Designing a minibinder against a PadR family regulator

The target is a PadR family transcriptional regulator from Actinomycetota.

Target sequence: MNLSRLMVLGSLAGHGPRHGHQIRREAELTRVGDWGGVSAGGLYRELRTMEEEGMVEPVRTEQVGRRPARTVYAITTEGRRELQILWERAIVDLSYVSDALGVALLFGGCADRLELGKLLATRRAMIATTLERLRGDRASGEAKGHLSPVASAVMRRGELHLEAELAWHEEFGRVLDEPGASPGNVEPSIGRAALPAS

Starting binder sequence: SKDAKIALAAIMMEFALPSGTITPEKLAKDLKELGKESKKVKKAADVAIKAIKDGKSKGEILNALFDFMEDNGIDNLSDLFN

Modelled complex:
């Protein structure tokens, strides 16, 4: 999925004509690089590609104050069609996240129960700390009227993922307490390794 | 202050999102209040207020704020409080 294209087209459709620096500022301000995987270099590259493809078009050259001269782009009719397609695909796309923990447990093993237990405890503590920070940030933003319902729901989705991780840690602790979960009895389970973590 | 920086980031992020619900008037009001702690934030509020008075769209107001930051060498929102 080309998320840089989706972001640029969405920015132009929602905010009107703008140059690449303004789009980059929006990406930085929304932190879409952190949660959406959109890099600054990707945005400029995508602008050039979309201009060649007719998804965006230059509408003027702008120079204000001491800033460099910059090309202002607008979304085209073809760009709006592409935006709709990408938007639909992004909503129904089940993004696959690498399951480092699953791979470690299934292929790296559980033989050292003491070391595994320490690593799992560290992982759980990191998740709990991150969850509390996210809960605090969302509660503060809601109380101050700084979050729309949609933005709050997106943040809550992140909390729900971390809550599921904590629930899994409780369940897995019970699995490790079962007879036959001792070191040396690790068996790969291809079917069980397919569940996404996010 | 730390609270003011967090509030600024939240307000600006919500205004910047095409799906965001913060109106230009609310943005200007919130920036004006935060501007009590910083001259740069107060100037940003003045930029927003002028753009609203000039009938600029939400996107144009956002662009005016980005231009203000660039003209003043402001790379990050937190730099508005320096």

Every structure and binding outcome here is a computer prediction, not a measurement.

Trial 1. Problem: The starting binder is the incumbent, the design to beat. Its E70, in helix 4, rests against target H21 and R67 and forms a salt bridge with target R70. What does the change E70M do? Solution: The variant ranks worse, and the model cannot place it reliably on the target. Methionine keeps a long side chain but gives up the negative charge, which probably matters among these arginines.

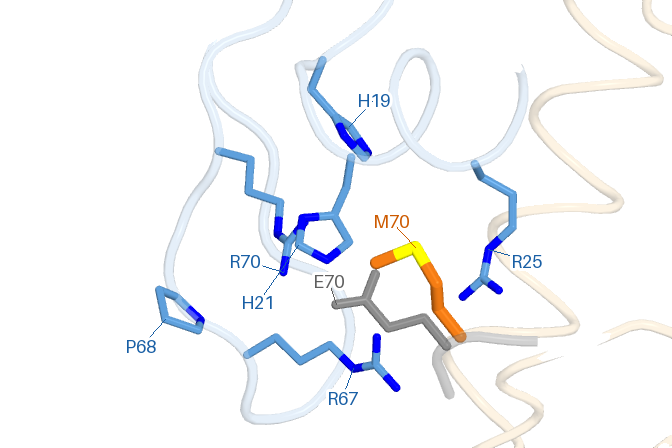
E70M near target H21, R67 and R70, with the old side chain in gray, the new one in orange and target residues in blue. The close-ups each come from a single predicted structure, whose polar contacts are dashed; some don't hold up in repeat predictions, and the text doesn't count them.

Trial 2. Problem: In binder helix 4, E60 has no lasting contact with the target, L62 leans on target H15, and N63 touches target Q22 and hydrogen-bonds to target R18. How does E60S/L62Y/N63S fare? Solution: It is far less likely to bind, by the model, and has no dependable bound structure. Serine may be too short to reach R18, or tyrosine too bulky beside H15, but the effects cannot be separated.

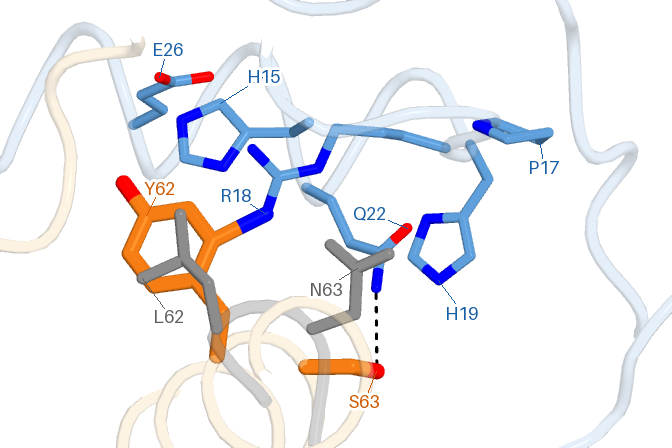
L62Y and N63S with target H15, R18 and Q22.

Trial 3. Problem: Binder D75, in a loop, hydrogen-bonds through its backbone to target R25. What follows from D75E? Solution: The ranking is about the same, and the incumbent stays. E75 keeps the bond, as expected of a contact made by the main chain. Elsewhere, binder D67 no longer sits near the like-charged target E62, with no evident benefit.

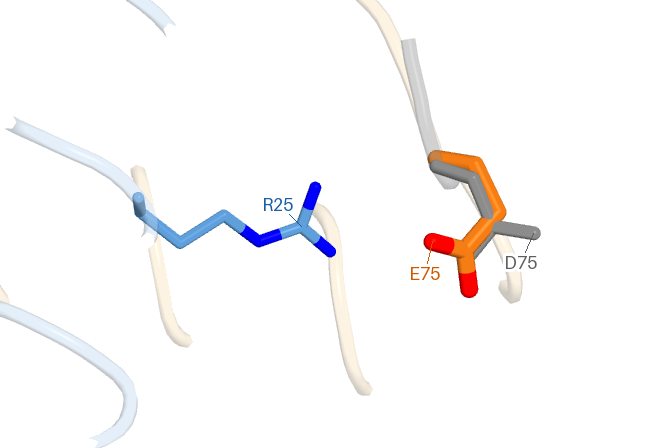
D75E beside target R25.

Trial 4. Problem: Binder A10, in helix 1, sits against target H146, while binder K58, in helix 4, only grazes target H15. Where does A10V/K58H rank? Solution: It ranks worse, and its position on the target is uncertain. Branched valine might crowd H146 where alanine fits, though K58H could equally be responsible.

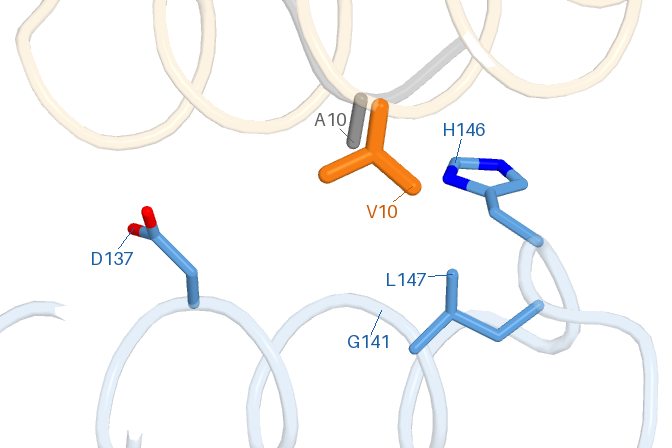
A10V with target H146 and L147.

Trial 5. Problem: Binder L62 offers a nonpolar surface to target H15. What happens with L62K alone? Solution: The model finds binding far less likely and settles on no reliable complex. Lysine would bring positive charge near target R18 and lose leucine's compact shape. Since the variant carrying tyrosine here also fell, the site may want a medium-sized nonpolar residue.

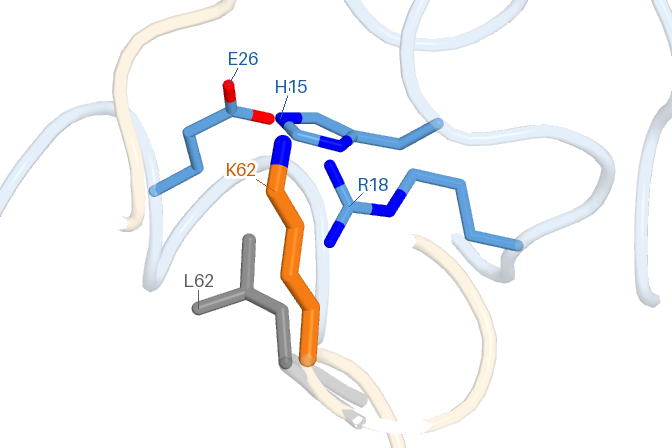
L62K, laid onto the earlier design's pose, with target H15, R18 and E26.

Trial 6. Problem: In binder helix 1, I11 touches target H146, and E14 lies along target L147 and S148, hydrogen-bonding to the serine's side chain and backbone. What is the effect of I11T/E14M? Solution: The pair ranks far worse, with no trustworthy placement. Methionine cannot reproduce glutamate's hydrogen bonds, and threonine offers H146 less nonpolar surface. Either loss could contribute.

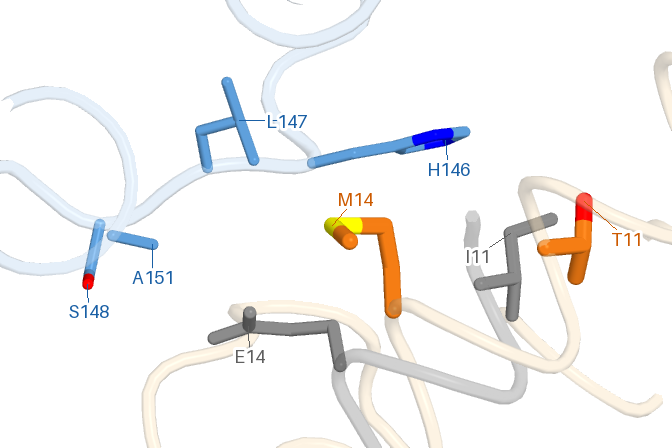
I11T and E14M with target H146, L147 and S148.

Trial 7. Problem: Binder E14 is the hydrogen-bonding partner of target S148. How does E14W compare with the incumbent? Solution: By the model it is less likely to bind, and its docking is unresolved. Tryptophan has ample surface but no oxygen to accept a hydrogen bond, which suggests that bulk cannot replace the polar link to this target loop.

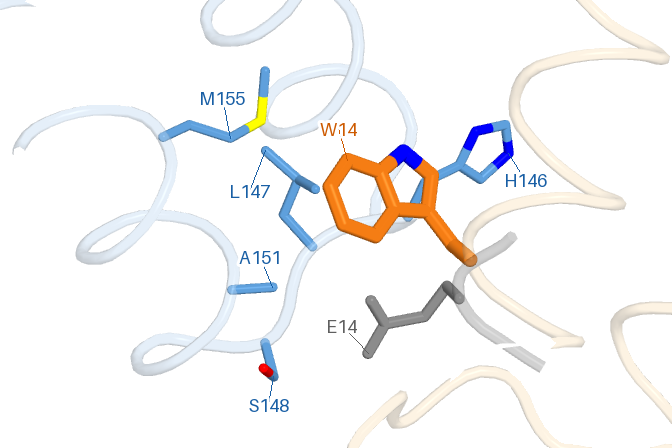
E14W with target L147, S148 and A151.

Trial 8. Problem: Binder A7, in helix 1, brushes target H146, and binder E70 pairs with target R70. What comes of A7V/E70N? Solution: This variant ranks worse and yields no convincing complex. Asparagine is polar but neutral, so the result agrees with E70M in suggesting a need for charge, although A7V may share the blame.

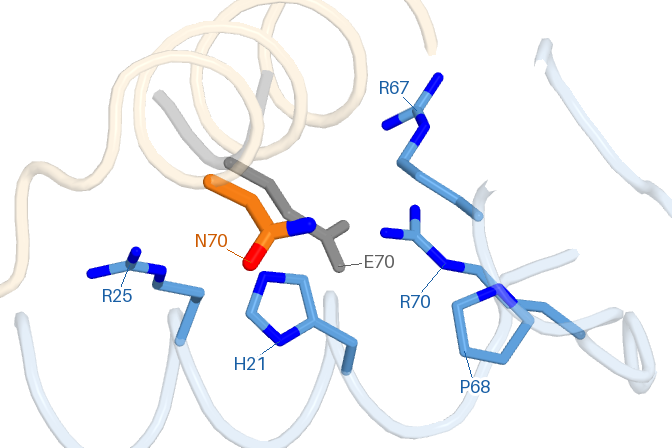
E70N among target H21, R25, R67 and R70.

Trial 9. Problem: Binder I6, in helix 1, makes no consistent target contact, while binder E70 touches target H21 and R67 and pairs with target R70. How does I6K/E70D fare? Solution: It ranks better and becomes the incumbent. K6 forms a salt bridge with target D137. D70 trades target R70 for a salt bridge with target R25, hydrogen-bonds to target H21, and makes a backbone hydrogen bond with target R67. The shorter acid seems to reach different partners while keeping its charge, but neither change can be credited alone.

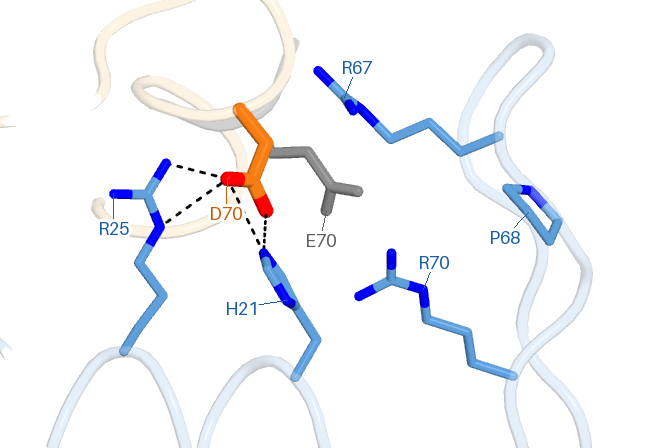
E70D among target H21, R25, R67 and R70.

Trial 10. Problem: Binder M69, in helix 4, lies against target R25. What does M69D do? Solution: Binding becomes less likely, by the model. D69 does form a salt bridge with R25, but binder D75 loses its backbone bond to that arginine. Binder D70 already pairs with R25, so another acid may add little while sacrificing useful nonpolar bulk.

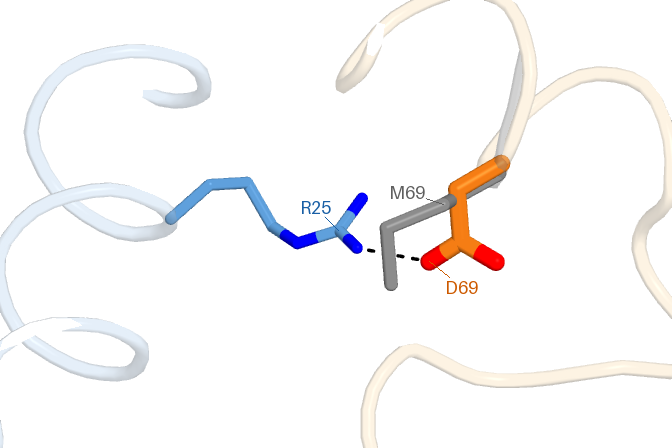
M69D beside target R25.

Trial 11. Problem: In the incumbent, binder E14 still touches and hydrogen-bonds to target S148. What is the result of E14K? Solution: It ranks far worse, and the model finds no clear way to seat it. Lysine reverses the charge and cannot accept hydrogen bonds. Like methionine and tryptophan, it lacks the carboxylate that S148 appears to favor.

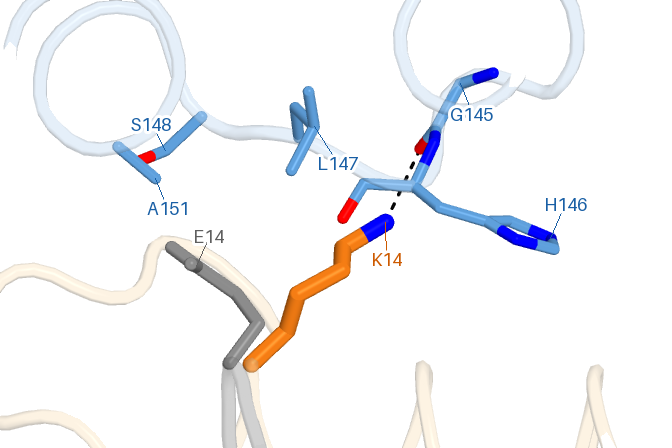
E14K with target H146, L147 and S148.

Trial 12. Problem: Binder A7 skims target H146, binder K58 now rests on target H15, and binder loop residue I74 bonds through its backbone to target R25. Where does A7E/K58E/I74M land? Solution: The combination ranks worse. E7 gains a salt bridge with target K144 and contact with H146, and M74 keeps the backbone bond. However, E58 leaves H15, binder L62 loses H15 too, and binder A16 loses target L29. These losses may outweigh the gains along the target's H146 loop.

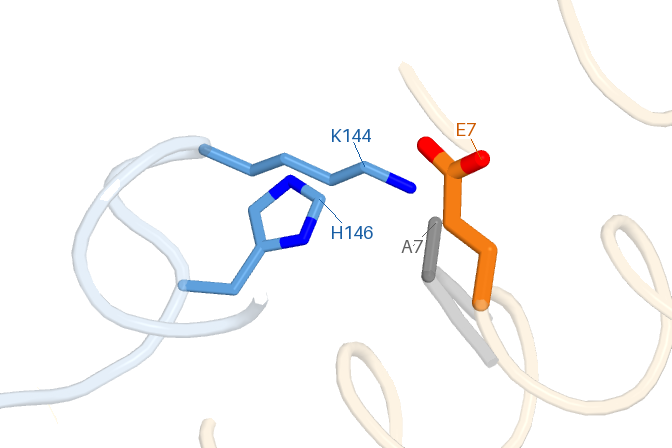
A7E with target K144 and H146.

Trial 13. Problem: Binder D30, in helix 2, is in slight contact with target H146. Binder D70 engages target H21, R25 and R67, and binder D71 forms a salt bridge with target R67. How does D30A/D70H/D71P compare? Solution: It is far less likely to bind, by the model, with no credible bound arrangement. The changes strip acids from a surface facing arginines, and proline may distort helix 4. Their separate shares are unknown.

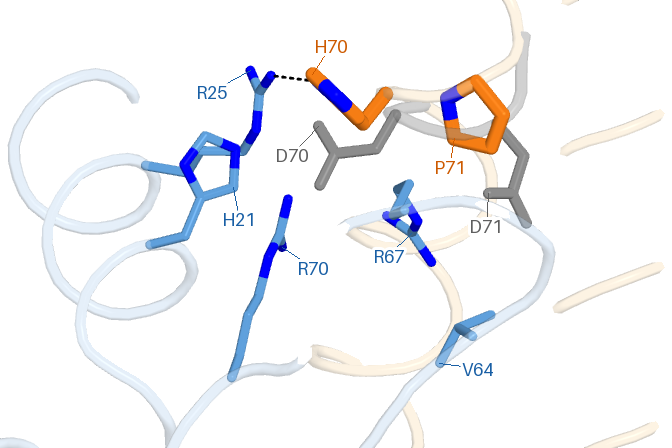
D70H and D71P with target H21, R25 and R67.

Trial 14. Problem: Binder F66, in helix 4, spreads across target Q22, R25, E26 and L29. What happens with F66I? Solution: It ranks far better and takes over as the incumbent. I66 keeps only Q22 and R25, but binder M69 moves from R25 to L29, binder M13 reaches target W35, and binder E14 regains target L147, while binder A10 loses target H146. The smaller nonpolar side chain probably lets its neighbors settle more comfortably against the target.

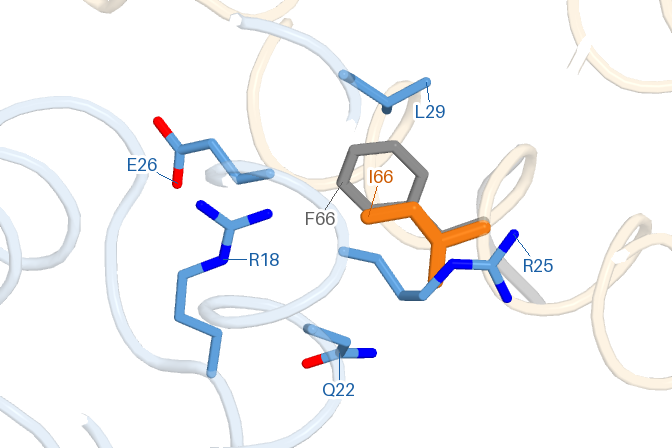
F66I with target Q22, R25, E26 and L29.

Trial 15. Problem: Binder K6 pairs with target D137, and binder K26, in helix 2, lightly touches target K144 and G145. What follows from K6I/K26P? Solution: The variant ranks worse. I6 only brushes D137, and P26 holds no regular target contact. Losing the salt bridge is a plausible cause, consistent with trial 9, but proline could also disturb helix 2.

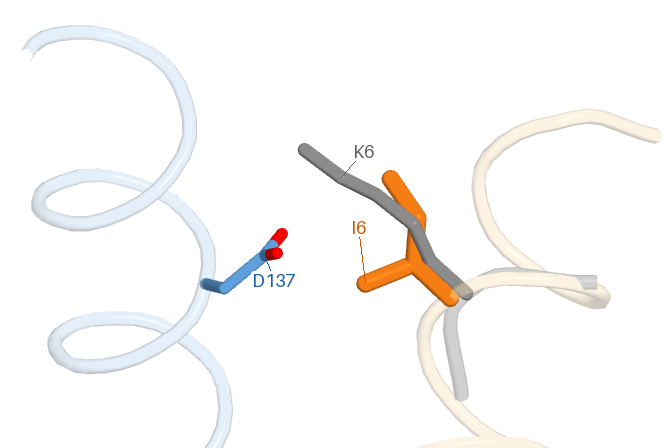
K6I beside target D137.

Trial 16. Problem: Binder M69 now rests on target L29. How does M69L fare? Solution: It is about as likely to bind, by the model, so M69 stays. L69 gives up L29 and just grazes target R25. Taken with M69D, this suggests that nonpolar character matters more here than the exact contact.

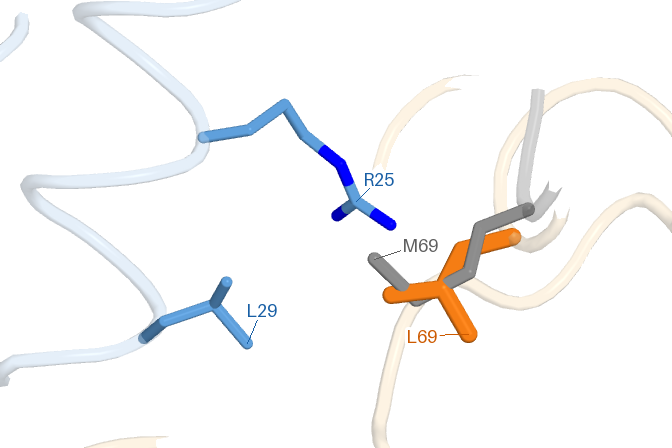
M69L with target R25 and L29.

Trial 17. Problem: Binder A9 in helix 1 and A44 in helix 3 have no persistent target contacts, and binder D30 only skims target H146. What is the effect of A9E/D30E/A44L? Solution: It ranks better and becomes the incumbent. E9 brushes target R31, E30 brushes target K144 and H146, and L44 stays clear of the target. Binder D67 also gains a hydrogen bond to target Q22. Acids near basic residues may help, but such light contacts do not clearly explain the gain, and no change is isolated.

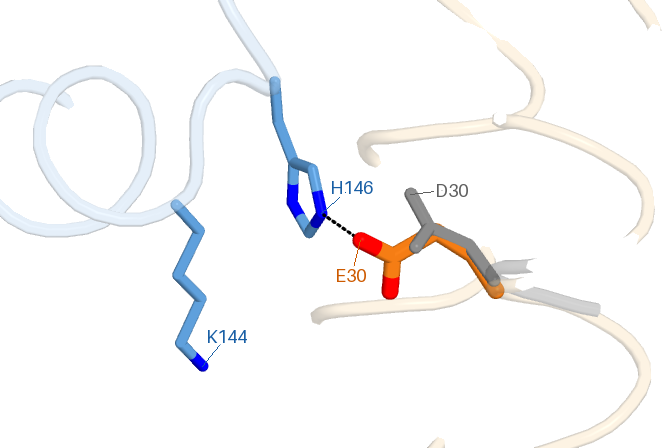
D30E with target K144 and H146.

The best design overall is that of trial 17, carrying I6K/A9E/D30E/A44L/F66I/E70D. It ranks far better than the start, and its interface is predicted with confidence.

Final binder sequence: SKDAKKALEAIMMEFALPSGTITPEKLAKELKELGKESKKVKKLADVAIKAIKDGKSKGEILNALIDFMDDNGIDNLSDLFN

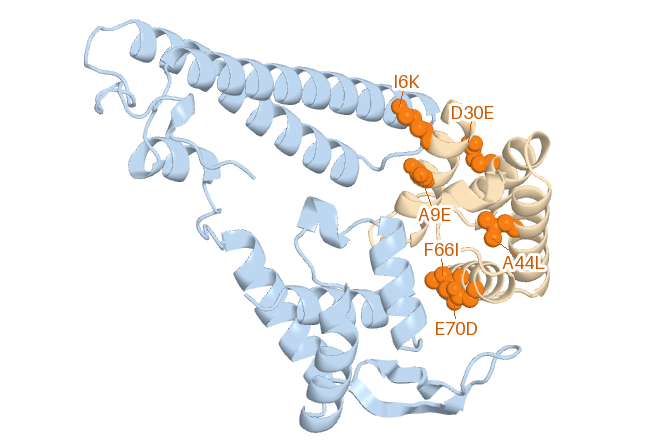
The whole final complex, with the target in pale blue, the binder in pale orange and side chains that differ from the start as orange spheres.

The predictions favor a binder that meets this target mainly with helices 1 and 4. On helix 1, they favor glutamate at 14 to hydrogen-bond to target S148, and probably lysine at 6 for target D137. Binder A10 and I11 lie against target H146, while binder M12, M13, A16, L17 and L77 cover the patch formed by target L29, T30 and W35, though most of these were never varied.

On helix 4, they favor leucine at 62 against target H15, isoleucine over phenylalanine at 66, a nonpolar residue at 69, and an acid at 70 facing target H21, R25 and R67. Binder N63 and D67 add hydrogen bonds to target R18 and Q22, respectively, and the backbone at binder 74 and 75 holds target R25.

The predictions argue against nonpolar or positive residues at binder position 14, lysine at 62, aspartate at 69 and loss of the charge at 70. Prolines in the helices appear only in combinations that rank worse. A new salt bridge is no guarantee of better predicted binding when neighboring contacts are lost along with it.